# Changing a minibinder against Haloferax gentisate 1,2-dioxygenase

The binder covers a largely hydrophobic sheet surface, bordered by charged residues, on the cupin type-1 domain of Haloferax sp. gentisate 1,2-dioxygenase. Its second helix lies across the sheet, its first strand pairs with the sheet's edge, and its third helix meets an acidic loop.

Target sequence: QTLRQRAENDDPDPHDGYSLSYVNPATGQPPLFPTMSFRAQLLQEETDPHFHNAVDAYFVIEGEGATHVGDDVLEWSERDIFVIPPDEIHHHDPDGEAILLGMTDRPVFEAFNFYAEAEP

Starting binder, 94 residues: NKENEKVVQKIIDKLKKDLRKAKKVKNKELSILLRMYLLVMYSRKLYLFAVKNGSDKTILLLYKMDDSDNDEVDLEVQIVPASPDVLARRRALQ

Predicted starting complex, target first:
Amino acid sequence: QTLRQRAENDDPDPHDGYSLSYVNPATGQPPLFPTMSFRAQLLQEETDPHFHNAVDAYFVIEGEGATHVGDDVLEWSERDIFVIPPDEIHHHDPDGEAILLGMTDRPVFEAFNFYAEAEP
Amino acid sequence: NKENEKVVQKIIDKLKKDLRKAKKVKNKELSILLRMYLLVMYSRKLYLFAVKNGSDKTILLLYKMDDSDNDEVDLEVQIVPASPDVLARRRALQ
Repeated sequence: QTLRQRAENDDPDPHDGYSLSYVNPATGQPPLFPTMSFRAQLLQEETDPHFHNAVDAYFVIEGEGATHVGDDVLEWSERDIFVIPPDEIHHHDPDGEAILLGMTDRPVFEAFNFYAEAEP
Repeated sequence: NKENEKVVQKIIDKLKKDLRKAKKVKNKELSILLRMYLLVMYSRKLYLFAVKNGSDKTILLLYKMDDSDNDEVDLEVQIVPASPDVLARRRALQ
């Protein structure tokens, strides 16, 4: 609902599409676990490649598609869970559109000012 | 370093225990979150192992959910060549 409203009004992030961060229901504060953060992402088109030292894990809420990791491809469909290892170049290629729940250990790296991200 | 490996393993062991509990009470949403967290930690552990041992492989992990009423979700493992940038970074860290 809110993701689609953002899609109508905003430009997508080249790597993440349209996203909303989740807050802990008990505290109202991100991240949900102390060392992890979560977000819902709406992907409507192939994203641009990038890499970072944090790990991304995804649960497919809706849709199907593929994620390119290096020279390899992870094909996913609704309810699959996949993970992108640190430092691997990756991008997502949804088949039409997809909604993913993402989890990342990025907050650990940001707490120590170690987070690094780049494009090829 | 060995202390990071121990911390990662302790978290994995706890997550496995919590996942078993979540499955026993049929909490599907928590089970999904715990599986995601486990995959992050497994990926981190495998990365540390690859750096330590000079591996030229990357391990891709995927849980494929089927349409059956099976509460078990099989972990699929793909072993692929690490990309050139990853190999360069691993060698620099050794």

All structures and binding effects here are computed predictions, not experimental measurements. Each variant changes the reference, the best binder so far, and is compared with it.

## Variant 1

What do V40Y, L61W and M65D do together?

Prediction: They are predicted to weaken binding greatly. On the second helix, Tyr40 adds target Met103 and a hydrogen bond to target Asp105. Binder Trp61 keeps the strand pairing, and loop residue Asp65 gains a salt bridge to target Arg79. However, binder Tyr37 loses target Phe33 and Thr35. The new tyrosine may crowd the helix, but no change is isolated.

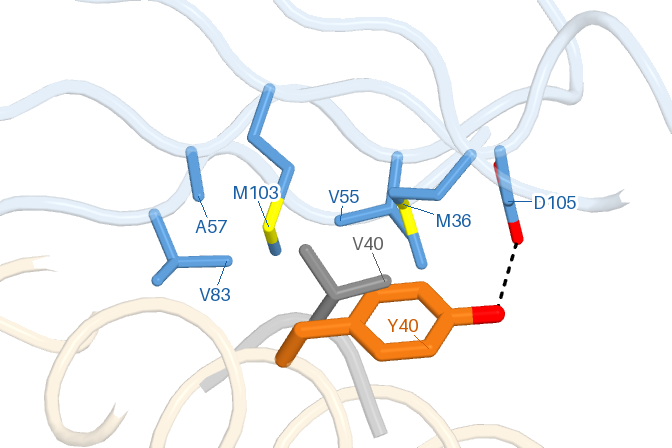
V40Y, with the old side chain gray, the new one orange and target residues, including Met36, Val55 and Asp105, blue. The close-ups each come from a single predicted structure, whose polar contacts are dashed; the discussion ignores those that don't recur across predictions.

## Variant 2

How does D85A, in the third helix, fare?

Prediction: Predicted binding is about the same. The aspartate grazes target Ile89 and the alanine grazes target Phe51, suggesting that neither contributes much.

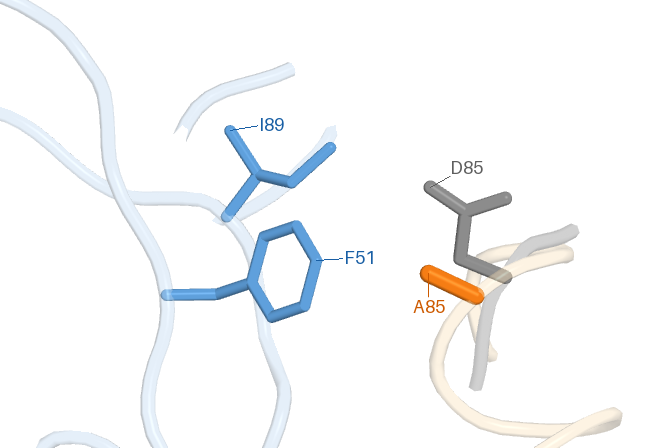
D85A beside target Phe51 and Ile89.

## Variant 3

What happens with V40Y, A82Y and R89N?

Prediction: This variant is predicted to bind far more weakly. Binder Tyr40 again hydrogen-bonds to target Asp105, while loop residue Tyr82 finds no lasting partner. Binder Asn89 trades a salt bridge with target Asp87 for a hydrogen bond to its backbone. Two large setbacks now share V40Y, which casts suspicion on its bulk without proving the cause.

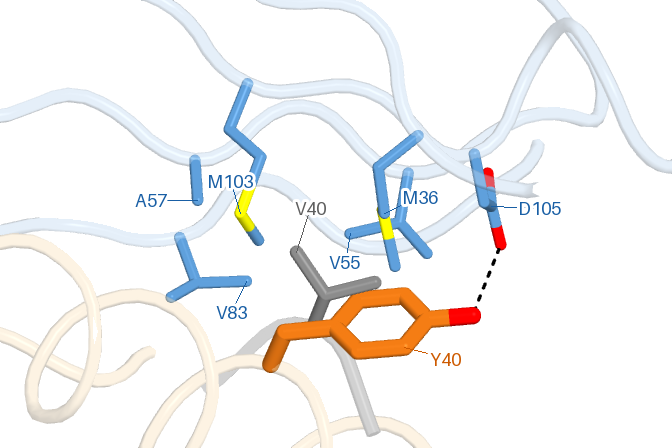
V40Y among target Met36, Val55, Met103 and Asp105.

## Variant 4

What does R44H do on the second helix?

Prediction: It leaves predicted binding essentially unchanged. Arginine forms a salt bridge with target Asp105 and a hydrogen bond to the backbone of target Asn53. Histidine gives up both, but hydrogen-bonds to Asp105 and rests against target Val55 and Phe109, which may compensate.

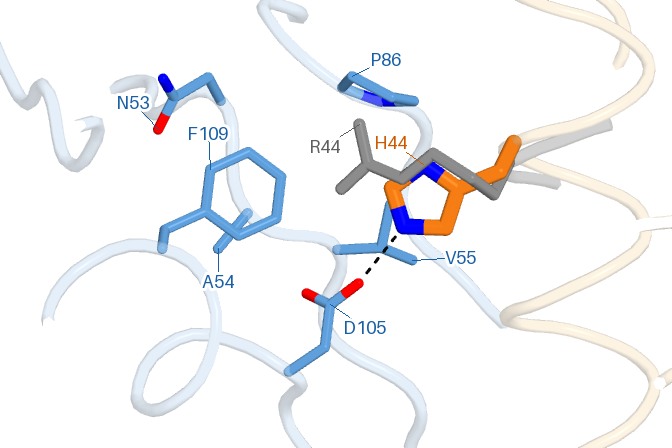
R44H near target Asn53, Val55, Asp105 and Phe109.

## Variant 5

How does L62W, on the first strand, compare?

Prediction: The variant is predicted to bind about as tightly as the reference. Tryptophan keeps leucine's contact with target Phe82 and extends to target Leu74, while binder Leu61 loses its packing against target Val83. The larger ring brings no evident benefit.

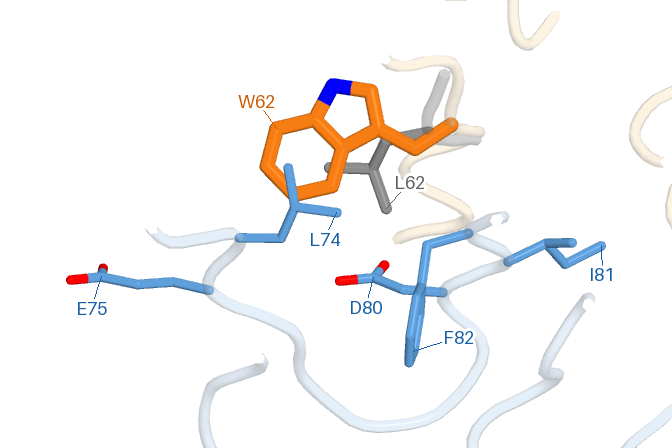
L62W beside target Leu74 and Phe82.

## Variant 6

What follows from L39F on the second helix?

Prediction: Predicted binding stays level. Leucine touches target Ile81, Phe82 and Val83, and phenylalanine retains the first and last. Either hydrophobic side chain seems adequate over this strand.

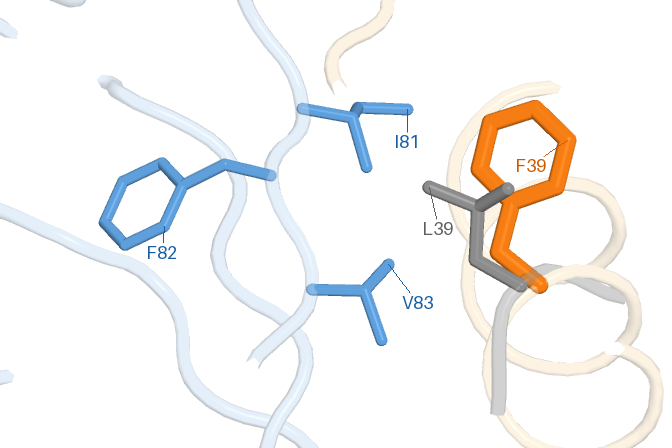
L39F with target Ile81, Phe82 and Val83.

## Variant 7

What is the effect of V40A?

Prediction: There is little difference in predicted binding. Valine nestles against target Met36, Val55 and Asp105, whereas alanine only skims the surface. Binder Met41 now reaches target Met36, perhaps offsetting the loss.

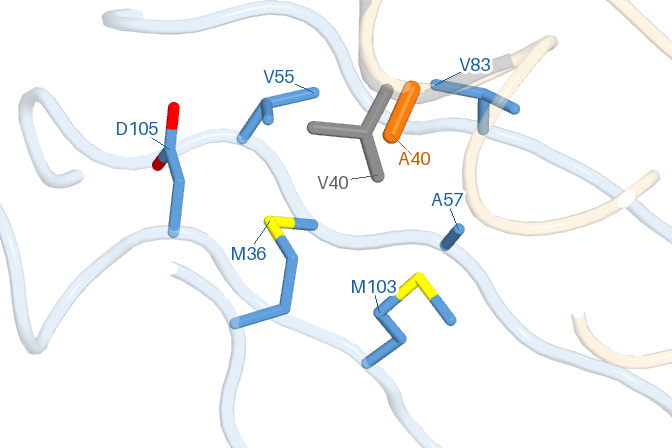
V40A facing target Met36, Val55, Ala57 and Val83.

## Variant 8

How does I32L, on the second helix, fare?

Prediction: Predicted binding is much the same. Both isomers lie against target Phe59, so the position of the side chain's branch appears to matter little.

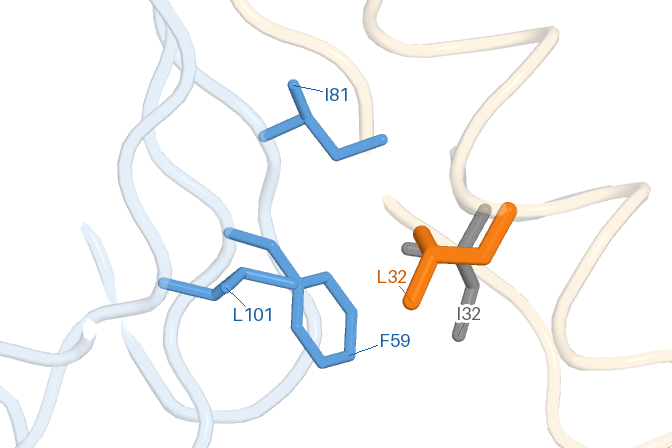
I32L near target Phe59, Ile81 and Leu101.

## Variant 9

What does V86A do in the third helix?

Prediction: It is predicted to strengthen binding, and this variant becomes the reference. Alanine keeps valine's contacts with target Asp87 and Glu88. The backbone of binder Ser83 gains a hydrogen bond to that glutamate, and binder Asp85 reaches target Phe51, although binder Lys64 loses a hydrogen bond to target Glu75. A smaller side chain may let the helix settle closer to the loop.

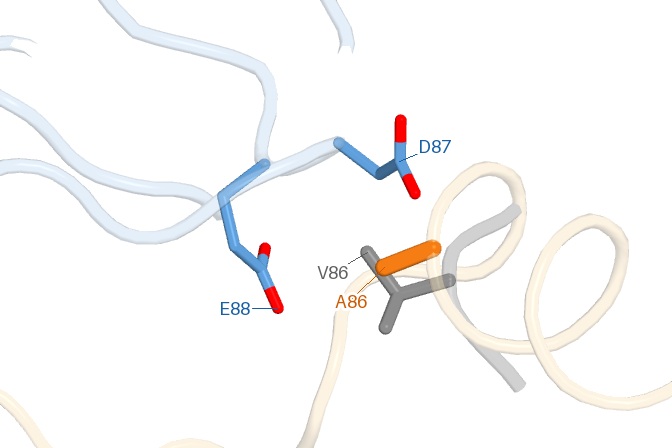
V86A beside target Asp87 and Glu88.

## Variant 10

What happens when L33I, Q78R and D85A are combined?

Prediction: Predicted binding is similar to the reference's. Binder Ile33 keeps leucine's aromatic partners, target Phe33 and Phe38. On the second strand, Arg78 replaces a glancing contact with a salt bridge to target Asp72, and binder Ala85 adds target Ile89. Packing lost at target Ile81 and Val83 may cancel these gains.

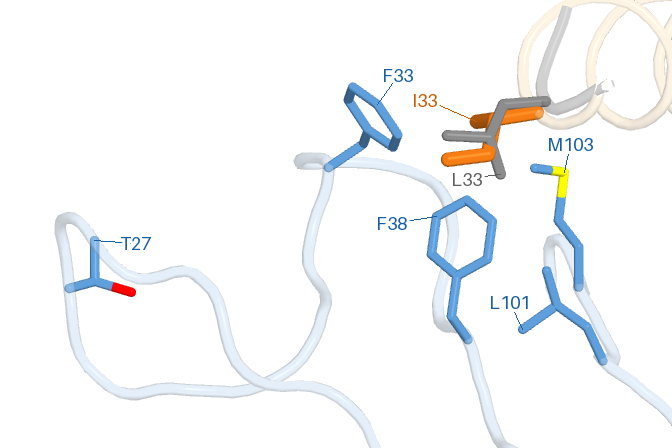
L33I near target Phe33 and Phe38.

## Variant 11

How do V40I, L61F and D85A fare together?

Prediction: They leave predicted binding about where it was. Binder Ile40 extends valine's contacts to target Ala57 and Met103, and binder Ala85 stays against target Phe51. Binder Phe61 preserves the pairing with target Val83, a backbone bond that different side chains can support.

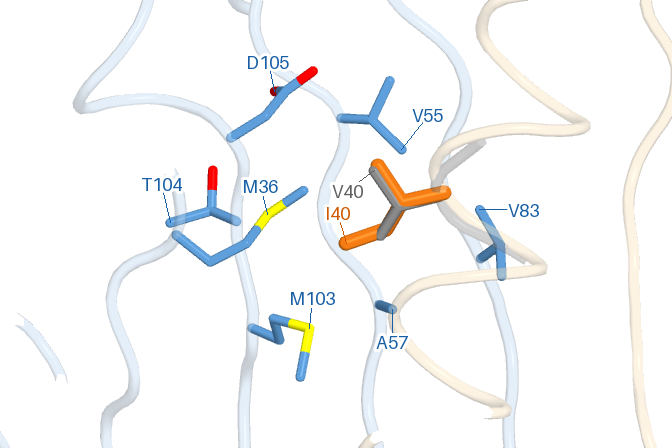
V40I among target Met36, Val55, Ala57 and Met103.

## Variant 12

What do E29T, I32T and K45I do on the second helix?

Prediction: This variant is predicted to bind more tightly, and all three changes carry forward. Binder Thr32 touches target Phe59 as isoleucine did, while positions 29 and 45 have no sustained target contact before or after. Binder Val40 and Met41 gain target Met103 and Met36, respectively, as contacts with target Phe33 are lost. The helix may sit differently, but no single change can take the credit.

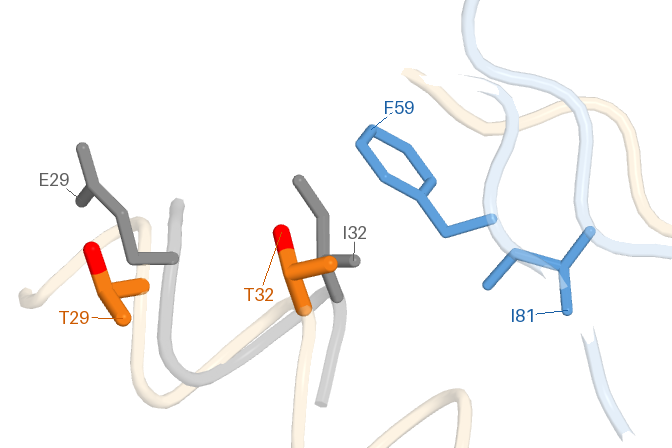
I32T and E29T with target Phe59 and Ile81.

## Variant 13

What comes of Y47I, P81H and D85Y?

Prediction: Predicted binding hardly moves. On the second helix, Ile47 loses tyrosine's hydrogen bond to target Asp87 but lies against target Pro85 and Pro86. Binder Tyr85 adds target Ile89, and binder position 81 stays off the interface. The added nonpolar contact may balance the lost bond.

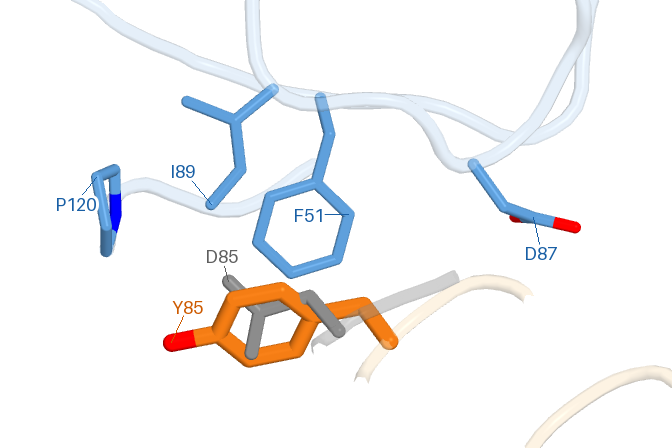
D85Y near target Phe51, Asp87 and Ile89.

## Variant 14

What is the effect of L30K on the second helix?

Prediction: Predicted binding is slightly stronger, making this the reference. Neither leucine nor lysine holds a contact with the target, so the contacts do not explain the gain.

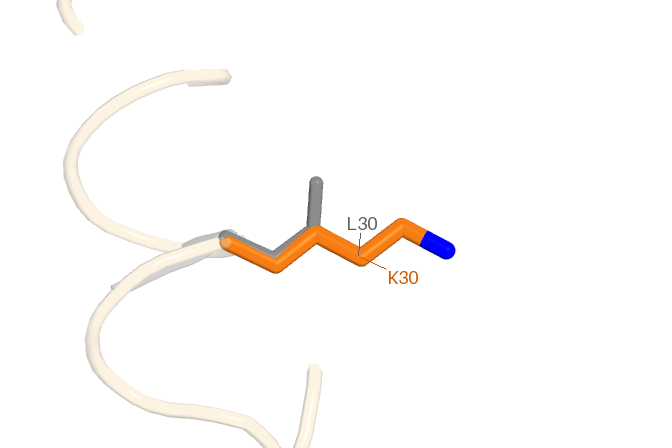
L30K, with no target residue close enough to be drawn.

## Variant 15

How does Y37I, on the same helix, compare?

Prediction: It is predicted to weaken binding, so the reference stands. Isoleucine still touches target Met36 and Met103, but binder Val40 loses target Met36 and binder Ser43 loses target Val55. The aromatic ring may suit the methionines better and help seat the helix.

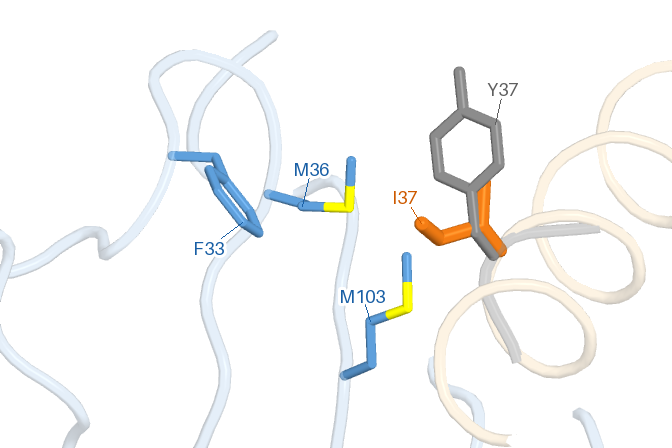
Y37I beside target Phe33, Met36 and Met103.

## What does this target want from a binder?

The best design is variant 14, carrying E29T, L30K, I32T, K45I and V86A. It is predicted to bind far more tightly than the start, with a confidently modelled interface.

Final sequence: NKENEKVVQKIIDKLKKDLRKAKKVKNKTKSTLLRMYLLVMYSRILYLFAVKNGSDKTILLLYKMDDSDNDEVDLEVQIVPASPDALARRRALQ

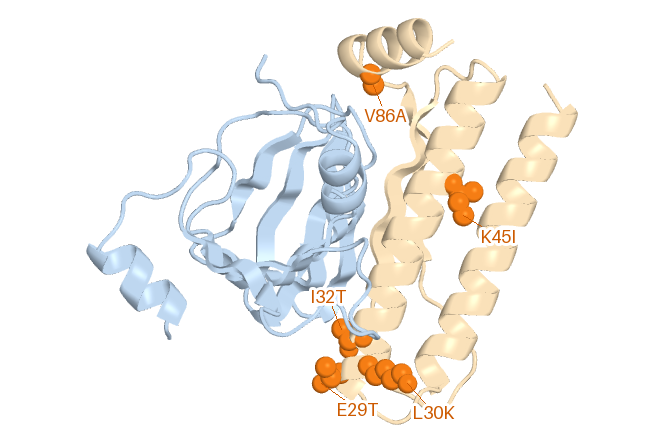
The final complex, with the target pale blue, the binder pale orange and side chains that differ from the start as orange spheres.

The predictions favor a largely nonpolar helix face over the sheet. Binder Met36 covers target Phe59, Ile81 and Leu101, flanked by binder Leu33, Leu39 and Val40, with tyrosine preferred to isoleucine at 37. At binder position 44, arginine or histidine supplies a polar partner for target Asp105.

The favored design also pairs the backbones of binder Leu61 and Tyr63 with target Val83 and Ile81. Around the rim, binder Lys64, Asp67 and Arg89 complement target Asp80, Arg79 and Asp87, though these salt bridges are not tested individually. Against the acidic loop, alanine is preferred to valine at binder position 86.

The predictions favor keeping binder position 40 small or aliphatic and avoiding tyrosine, although that warning comes only from combined changes. Larger aromatic side chains at 39 and 62 bring no predicted gain, and extra contacts alone do not ensure stronger predicted binding.